# Reading an antibody interface on an Asp23 family protein

The target is an Asp23 family protein (cell envelope-related function) from Actinomycetes.

Target sequence: MNSGNADDLRGAHAERIAEAVLGHPCVVRLDGGEHGTVATYLPGRRVTGVRVDPDGVGTAEVCVVLRLLRPVPELVDEIRAGLREVVGDSPVDVTVADVLTPDEPEEPPRTAGDRGELTE

Starting antibody Fv, numbered sequentially along each chain: VH: QVQLVQSGAEVKKPGASVKVSCKGSGYISQELRIHWVRQAPGQRLEWIGEIFASDGDTKYNQKFKGRVTLTVDISASTAYMELSSLRSEDTAVYYCARRSEGGQRYFGIWGQGTLVTVSS VL: DVVMTQSPLSLPVTPGEPASISCRSSQSFPSPPSSLFLNWYLQKPGQSPQLLIYGLSIRFSGVPDRFSGSGSGTDFTLKISRVEAEDVGVYYCMQVFQRPYTFGQGTKVEIK

The predicted pose of the binder on its target:
Amino acid sequence: MNSGNADDLRGAHAERIAEAVLGHPCVVRLDGGEHGTVATYLPGRRVTGVRVDPDGVGTAEVCVVLRLLRPVPELVDEIRAGLREVVGDSPVDVTVADVLTPDEPEEPPRTAGDRGELTE
Amino acid sequence: QVQLVQSGAEVKKPGASVKVSCKGSGYISQELRIHWVRQAPGQRLEWIGEIFASDGDTKYNQKFKGRVTLTVDISASTAYMELSSLRSEDTAVYYCARRSEGGQRYFGIWGQGTLVTVSS
Amino acid sequence: DVVMTQSPLSLPVTPGEPASISCRSSQSFPSPPSSLFLNWYLQKPGQSPQLLIYGLSIRFSGVPDRFSGSGSGTDFTLKISRVEAEDVGVYYCMQVFQRPYTFGQGTKVEIK
């Protein structure tokens, strides 16, 4: 079909991945990575912190900021487990861009907290 | 900063329908779920259901199955809850809610509430 | 459905003193991450609910550190180390482990 329908399906997939990752309470936010390169780019918008290959069958990448309530390997395993309903057995690369201490509050709304809605 | 602004109070007769709107300031992110919660006078909060903005996927509390419909108009940044076949026990304040940060199940942003009164 | 039971339902307090609210679930939450799916909300008089604690023990942005959440299995607790006048209202626990998500009955905290 046309490229617009393929982009819609890839965008929905990337957003489902983002939802699943953000479902873990120790995930503070998605992050674009050290160079801002972890994202899915779509016409007029992007999904930051989730990279899905153009064909949708390769390895997805997610990039997160974590609250360290438990060791990073355990948190990553839990994030991967939550992703199985979206990506099945397909591999996912999980990158941890930063960590917060267990008691550290989220950043002030203007700096990091209330990012508002994601837009195109 | 993100706000959710709901439509005004409604008075309905038994058997009618009501549609409550919930407009987000700026944009409703496609990676967000919008939740609906009600509170009858003097009663506990009650979860009605949720909708994923990206693809319109809904999950409903079975108590309301067949009577509630959740929708989102992304271009208008507005979520809707329609409740049909109203009964007097549906008299309540109806809230929309969504995440600010953290997981999709943590309601950091709430609408102001919409009183729906069902009476003869 | 998971039934959430709060205790006490009414909690008169003296400012400056601690307060503790219990929440018990009818089912055990298993291992992480699902064992962390408990929230606490405060509904002040005439207002929408506001999030205090999510993920069992994580304070929401702007929530003072006098609030803390803990628990395991079926037993969960919200503590206020030193109650202030602005803390009055109804406190609700909420499980988001499984649908339908459910709230406790609420605990009304008021100044004596």
């Amino acid at each position: 079909m046309n490229s617009g329908n393929a982009d819609d399906l890839r965008g929905a997939h990337a957003e489902r991945i983002a939802e699943a990752v953000l479902g873990h309470p120790c995930v503070v936010r998605l992050d674009g990575g050290e160079h801002g390169t972890v994202a899915t780019y779509l016409p007029g918008r992007r999904v930051t912190g989730v990279r899905v290959d153009p064909d949708g069958v390769g390895t997805a990448e997610v990039c997160v900021v974590l609250r360290l309530l438990r060791p990073v390997p355990e948190l990553v395993d839990e994030i991967r487990a939550g992703l199985r309903e979206v990506v099945g057995d397909s591999p996912v690369d999980v990158t941890v861009a930063d960590v917060l201490t267990p008691d550290e509050p989220e950043e002030p709304p203007r700096t990091a907290g209330d990012r508002g809605e994601l837009t195109e | 900063q993100v706000q959710l602004v709901q439509s005004g109070a409604e008075v309905k007769k038994p058997g009618a329908s009501v549609k409550v709107s919930c407009k987000g300031s700026g944009y409703i992110s496609q990676e967000l779920r919008i939740h609906w919660v009600r509170q009858a006078p003097g009663q506990r909060l009650e979860w009605i259901g949720e909708i994923f903005a990206s693809d319109g996927d809904t999950k409903y509390n079975q108590k309301f199955k067949g009577r509630v419909t959740l929708t989102v108009d992304i271009s208008a940044s507005t979520a809707y809850m329609e409740l049909s076949s109203l009964r007097s026990e549906d008299t309540a304040v109806y809230y929309c809610a969504r995440r600010s940060e953290g997981g999709q199940r943590y309601f950091g942003i709430w609408g102001q509430g919409t009183l729906v009164t069902v009476s003869s | 459905d998971v039934v959430m039971t709060q205790s006490p339902l009414s909690l008169p307090v003296t400012p400056g003193e601690p307060a503790s609210i219990s929440c018990r679930s009818s089912q055990s939450f298993p291992s992480p991450p699902s064992s962390l799916f408990l929230n606490w909300y405060l509904q002040k008089p005439g207002q929408s609910p506001q999030l205090l604690i999510y993920g069992l023990s994580i304070r929401f942005s702007g929530v003072p550190d006098r609030f803390s959440g803990s628990g395991s299995g079926t037993d969960f607790t919200l503590k206020i180390s030193r109650v202030e006048a602005e803390d009055v209202g109804v406190y609700y626990c909420m499980q988001v482990f499984q649908r339908p998500y459910t709230f406790g009955q609420g605990t009304k905290v008021e100044i004596k």

Nothing here is measured in a lab: every structure is computed, and every effect is a prediction.

## The first two heavy loops

What happens with heavy G26→E + heavy D57→F? Predicted affinity is lower. Heavy G26 in CDR-H1 has no lasting contact, while heavy D57 in CDR-H2 forms a salt bridge with R16 on a target helix. Phenylalanine cannot supply that negative charge, and the variant cannot be placed reliably on the target. The lost bridge is a plausible cause, though either edit could contribute.

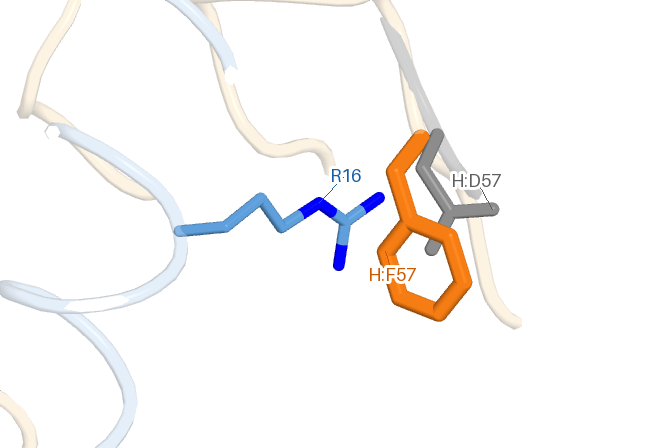
Heavy D57→F laid onto the earlier pose near target R16, with the old side chain gray, the new one orange and the target blue. In every panel, a dashed line is a polar contact in that particular model; the discussion ignores those that don't recur across predictions.

What about heavy D57→Y alone? The modelled interaction gets weaker, so the start remains the running best. Tyrosine offers a hydroxyl and a ring that could lie against an arginine, yet no dependable pose emerges. This suggests that target R16 is better served by a small, charged partner.

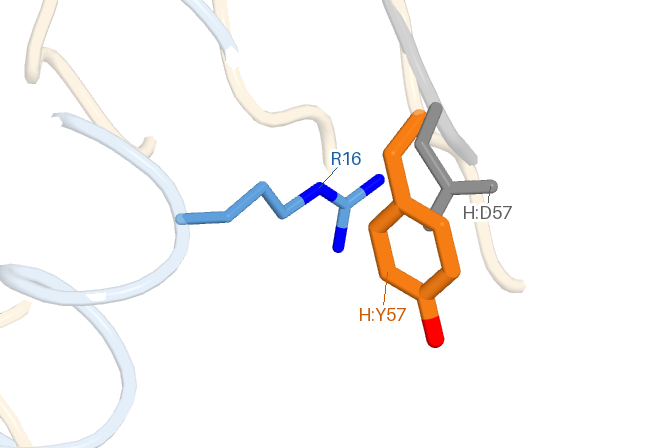
Heavy D57→Y laid onto the earlier pose, beside target R16.

How does heavy E31→I, in CDR-H1, fare? Predicted affinity is higher, and this variant becomes the running best. The glutamate only grazes target E15, an acid like itself. Isoleucine rests against target E15 and A18, the pose shifts, and heavy Y27 picks up target G113. The gain probably comes from trading charge repulsion for a nonpolar fit against the helix.

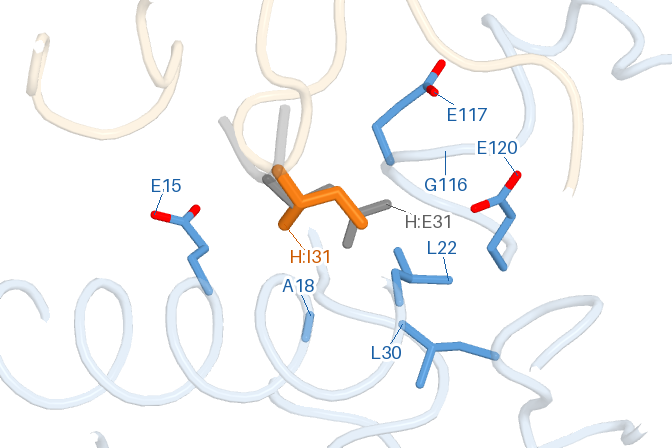
Heavy E31→I among target residues including E15, A18 and L22.

## Heavy CDR-H3 and its neighbours

Moving to CDR-H3, what does heavy Q104→E do? Predicted affinity is about the same, and the edit is not kept. The glutamine lies against target E19 and makes a backbone hydrogen bond with target L22. Glutamate still touches E19, now bringing like charges together, and heavy Y27 loses target G113. One might expect a penalty, and the contacts do not explain its absence.

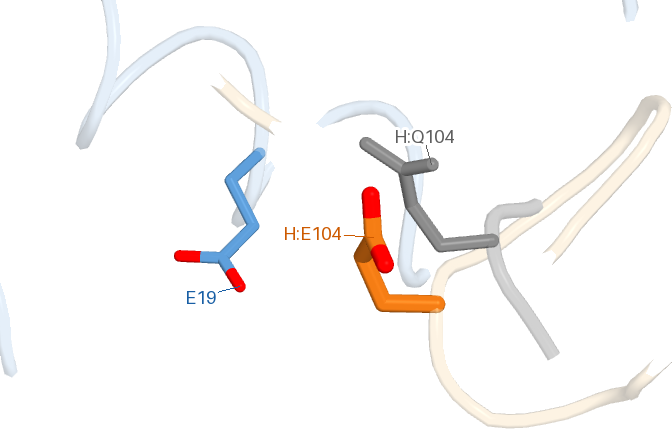
Heavy Q104→E next to target E19.

Suppose the edits are heavy Y27→N + heavy S100→M? The modelled interaction hardly changes, and the running best stands. In CDR-H1, the smaller asparagine gives up the tyrosine's contact with target G113. In CDR-H3, methionine settles against target P109, which serine only skims. A loss and a gain may cancel, or neither contact may count for much.

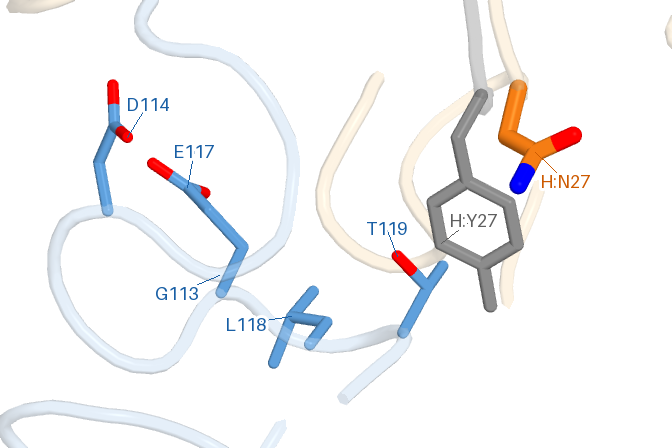
Heavy Y27→N with target G113, D114, E117, L118 and T119.

What follows from heavy F52→R + heavy G102→E? Predicted affinity is much lower. Heavy F52 in CDR-H2 lies across target R16 and E19, and heavy G102 in CDR-H3 sits at the edge of target L22, P25, V27 and V28. The variant has no trustworthy placement. Arginine might repel R16, and glutamate might crowd a largely nonpolar patch, but the pair does not separate these possibilities.

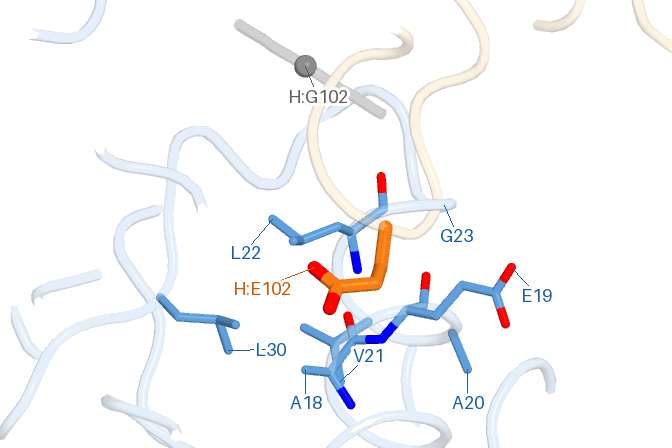
Heavy G102→E laid onto the earlier pose, near target A18 through G23 and L30.

And heavy D57→W? The modelled interaction gets far weaker, leaving the running best unchanged. Tryptophan removes the charge that pairs with target R16, and the binder's position becomes uncertain. As with tyrosine, an aromatic ring appears to be a poor substitute for this aspartate, whether through lost charge, added bulk or both.

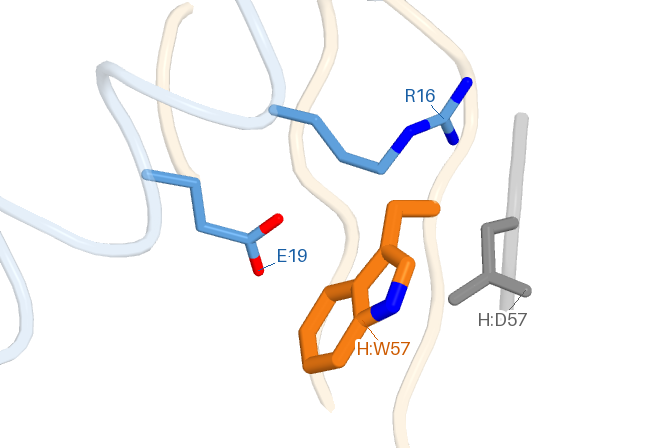
Heavy D57→W with target R16 and E19.

## The light chain and heavy CDR-H1

What does light Y54→R, a framework edit beside CDR-L2, bring? Predicted affinity stays roughly level, so tyrosine is retained. In the running best it just brushes target P25 and R67. Arginine forms a hydrogen bond to the P25 backbone and a salt bridge with target E106. As the pose shifts, heavy Q30 meets target E15, heavy G102 makes a backbone hydrogen bond with target V28, and heavy Y27 leaves target G113. New polar contacts need not yield a net gain, perhaps because their partners must first shed water.

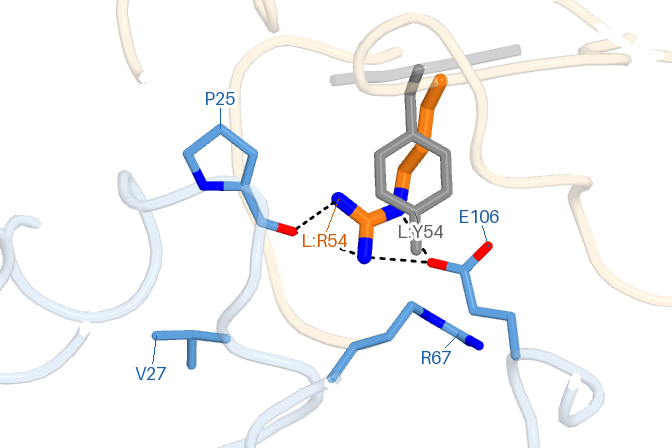
Light Y54→R with target P25, V27, R67 and E106.

How about light L36→I + light S61→I? Predicted affinity falls sharply, and neither edit is kept. Light L36 in CDR-L1 leans on target P25, while light S61 in CDR-L2 has no regular partner. No reliable pose is found afterwards. Isoleucine branches closer to the backbone than leucine and may spoil the fit against the proline, although the edit at light 61 cannot be cleared of blame.

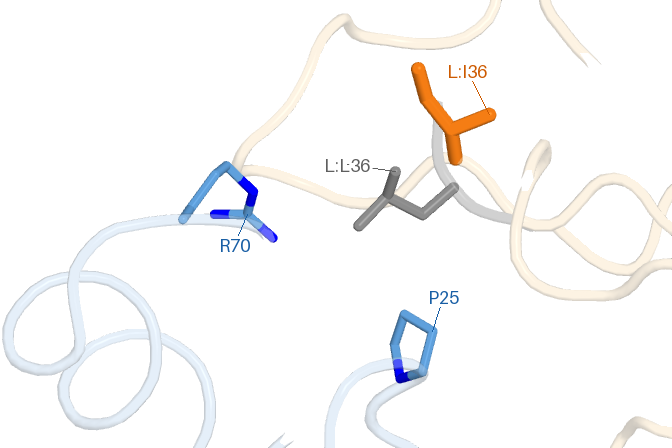
Light L36→I near target P25 and R70.

Where does heavy Q30→R + light S61→F lead? The modelled interaction gets much stronger, and both edits enter the running best. Heavy Q30 in CDR-H1 touches target R45 and hydrogen-bonds to it. Arginine stays against R45, despite their like charges, and adds a salt bridge with target E15. At light 61, phenylalanine reaches target P108 and P109, where serine has no lasting contact, and aromatic rings generally sit well on prolines. Heavy Y27 loses target G113. Either new interaction could explain the gain, and neither edit is tested alone.

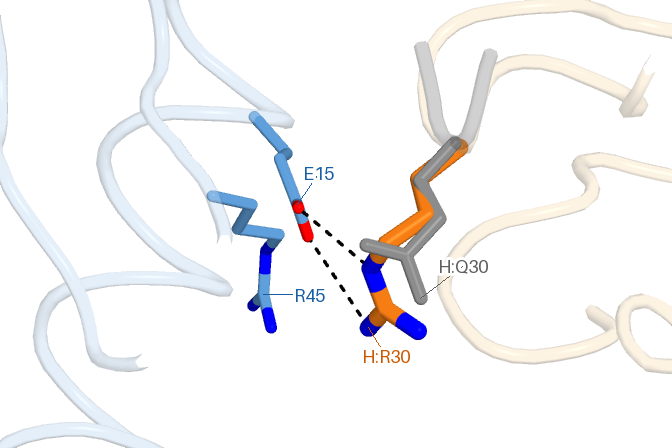
Heavy Q30→R with target E15 and R45.

## Heavy CDR-H2 and CDR-H3

What is the effect of heavy F52→N by itself? Predicted affinity is far lower, so phenylalanine stays. Its ring covers target R16 and E19, whereas with asparagine the complex has no well-defined arrangement. Charged side chains have nonpolar stems, and a broad ring probably suits that surface. Such a preference would also fit the earlier variant carrying arginine here.

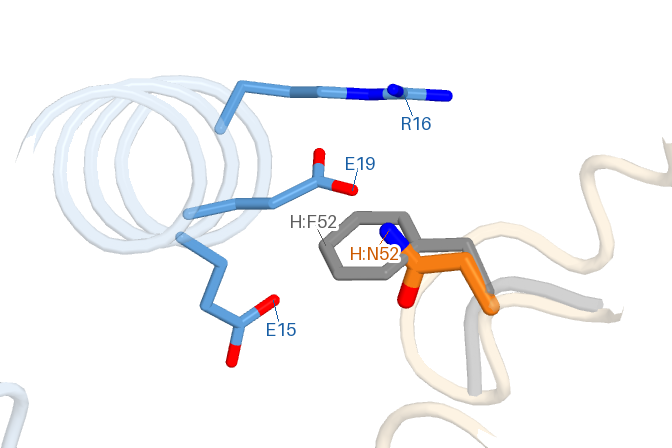
Heavy F52→N laid onto the earlier pose, with target E15, R16 and E19.

What comes of heavy D57→W + heavy E101→Y? The modelled interaction gets much weaker, and the pair is dropped. In this running best, heavy D57 only grazes target R16, and heavy E101 in CDR-H3 lightly meets target V28, E106, P109 and R110. The variant adopts a different pose. Tryptophan lies on target E107, while tyrosine contacts target G33, E34 and A97 and hydrogen-bonds to target D31 and the E34 backbone. These contacts belong to another, less favored arrangement, so they cannot be read as additions to the old interface.

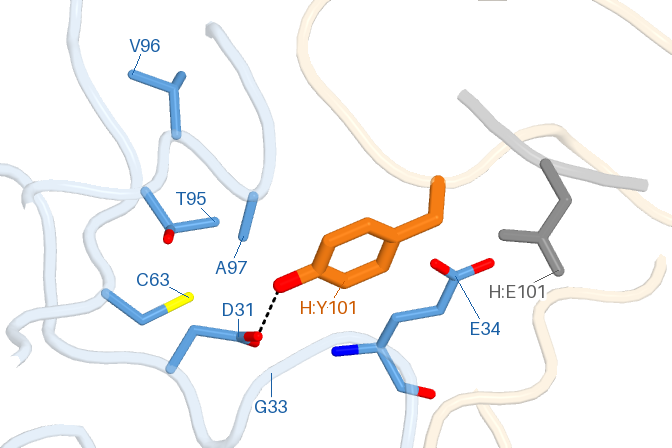
Heavy E101→Y with the old binder laid onto the new pose, near target D31, G33, E34 and A97.

What if the edit is heavy Q104→G? Predicted affinity is higher, making this the running best. Glutamine lies against target E19 and L22. Glycine gives up that packing but keeps the backbone hydrogen bond with L22 and adds one with target H24. Heavy G103 also gains a backbone bond with target V27, heavy R99 meets target L22, and light I58 meets target P25. Glycine's small size and flexibility seem to let CDR-H3 line up with the target's backbone.

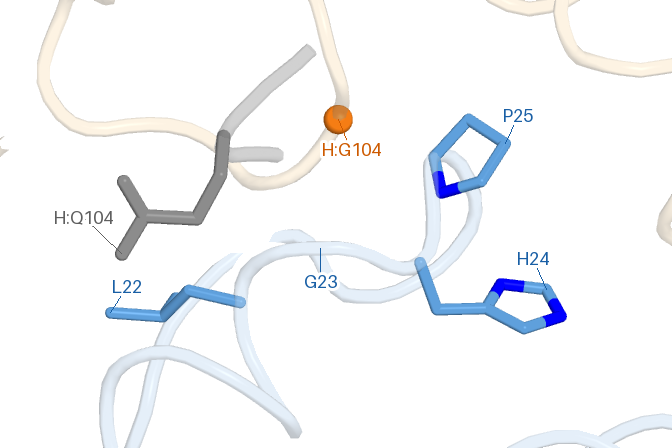
Heavy Q104→G with the old binder laid onto the new pose, beside target L22, G23, H24 and P25.

How does the design respond to heavy R99→M, at the base of CDR-H3? Predicted affinity is much lower, and arginine stays. It rests on target L22, whereas methionine finds no consistent partner. Light I58 also loses target P25, though light P33 gains target H24. Methionine might look a natural match for leucine, but arginine's reach or its influence on loop shape may matter more.

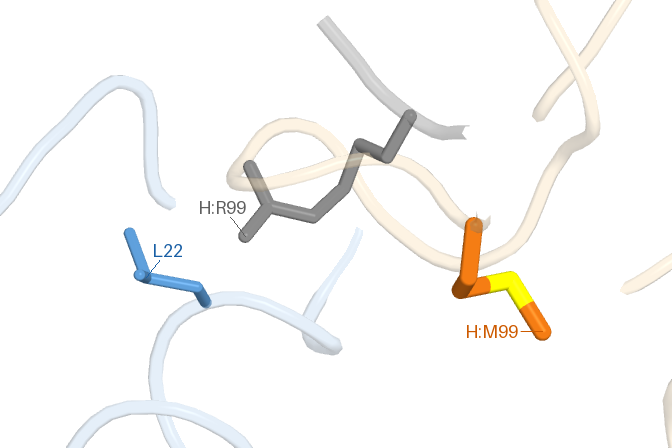
Heavy R99→M beside target L22.

And what of heavy E101→S? The modelled interaction is essentially unchanged, and the edit is not carried forward. Glutamate now sits against target P109, while serine makes only glancing contact with target V28 and E120. Neither the negative charge nor the proline contact appears essential at this position.

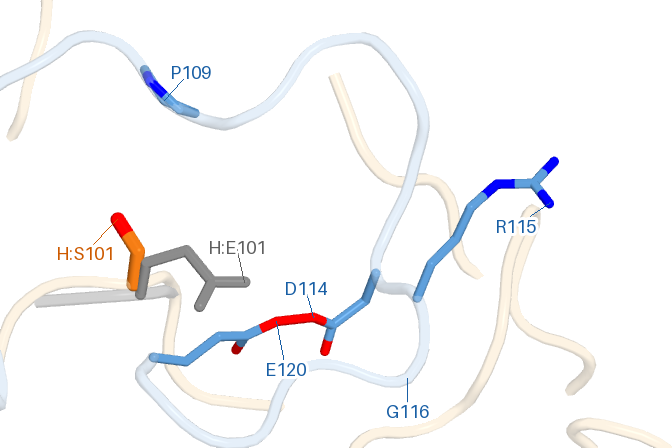
Heavy E101→S with target P109, D114, R115, G116 and E120.

## Light CDR-L2

What results from light G55→L + light R59→H? Predicted affinity is lower, and the running best holds. Leucine presses against target P25, which glycine scarcely reaches, and neither residue at light 59 keeps a target contact. The pose shifts: heavy G103 moves its backbone bond from target V27 to V28, and light P32 and P33 lose target R70 and E78, respectively. Added bulk may lever CDR-L1 away, though the two edits are not tested apart.

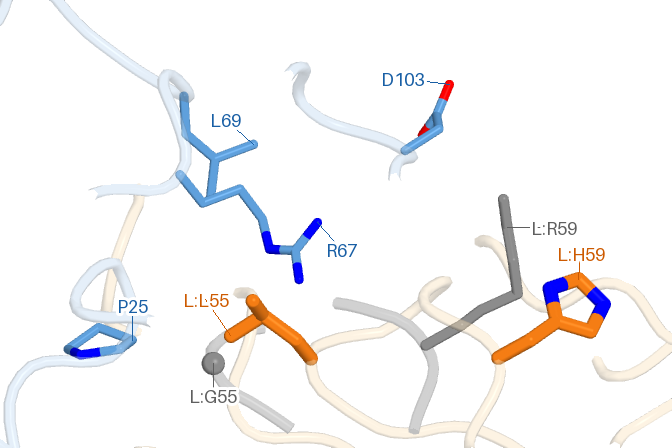
Light G55→L + light R59→H with target P25, R67, L69 and D103.

## The whole interface

The best design overall carries heavy Q30→R + heavy E31→I + heavy Q104→G + light S61→F. Its predicted affinity is much higher than that of the start, and its interface is modelled with confidence.

Final sequence: VH: QVQLVQSGAEVKKPGASVKVSCKGSGYISRILRIHWVRQAPGQRLEWIGEIFASDGDTKYNQKFKGRVTLTVDISASTAYMELSSLRSEDTAVYYCARRSEGGGRYFGIWGQGTLVTVSS VL: DVVMTQSPLSLPVTPGEPASISCRSSQSFPSPPSSLFLNWYLQKPGQSPQLLIYGLSIRFFGVPDRFSGSGSGTDFTLKISRVEAEDVGVYYCMQVFQRPYTFGQGTKVEIK

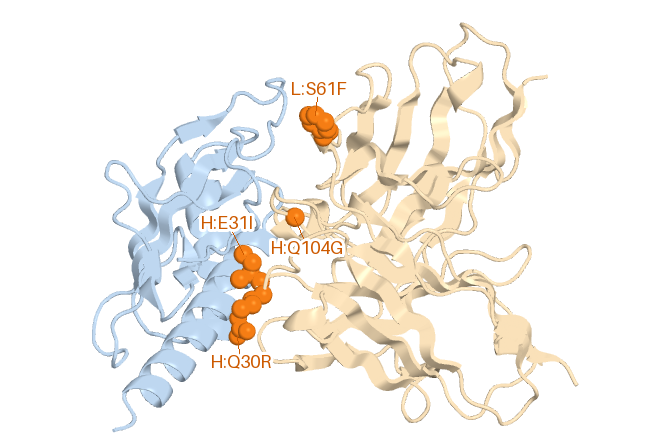
The final complex, with the target pale blue, the binder pale orange and the side chains that differ from the start as orange spheres.

So what does this target want from a binder? Along its helix from E15 to E19, the predictions favor complementary charges mixed with nonpolar packing. Heavy R30 and R33 pair with target E15 and E19, and heavy D55 and D57 pair with target R16. Single edits support a hydrophobic isoleucine at heavy 31, an aromatic ring at heavy 52 and a small acid at heavy 57.

Around target L22 to V27, they favor a CDR-H3 that bonds backbone to backbone, with glycine at heavy 104 and arginine retained at heavy 99. Light L36, Y54 and I58 give target P25 a largely nonpolar surround. Phenylalanine at light 61 covers target P108 and P109, although its benefit cannot be separated from that of heavy R30.

The predictions argue against aromatics at heavy 57, polar replacements at heavy 52 and methionine at heavy 99. On the less certain evidence of paired edits, they also discourage enlarging heavy G102 or light G55 and changing the branching at light L36. Extra contacts alone do not ensure higher predicted affinity, particularly when the pose moves to make them.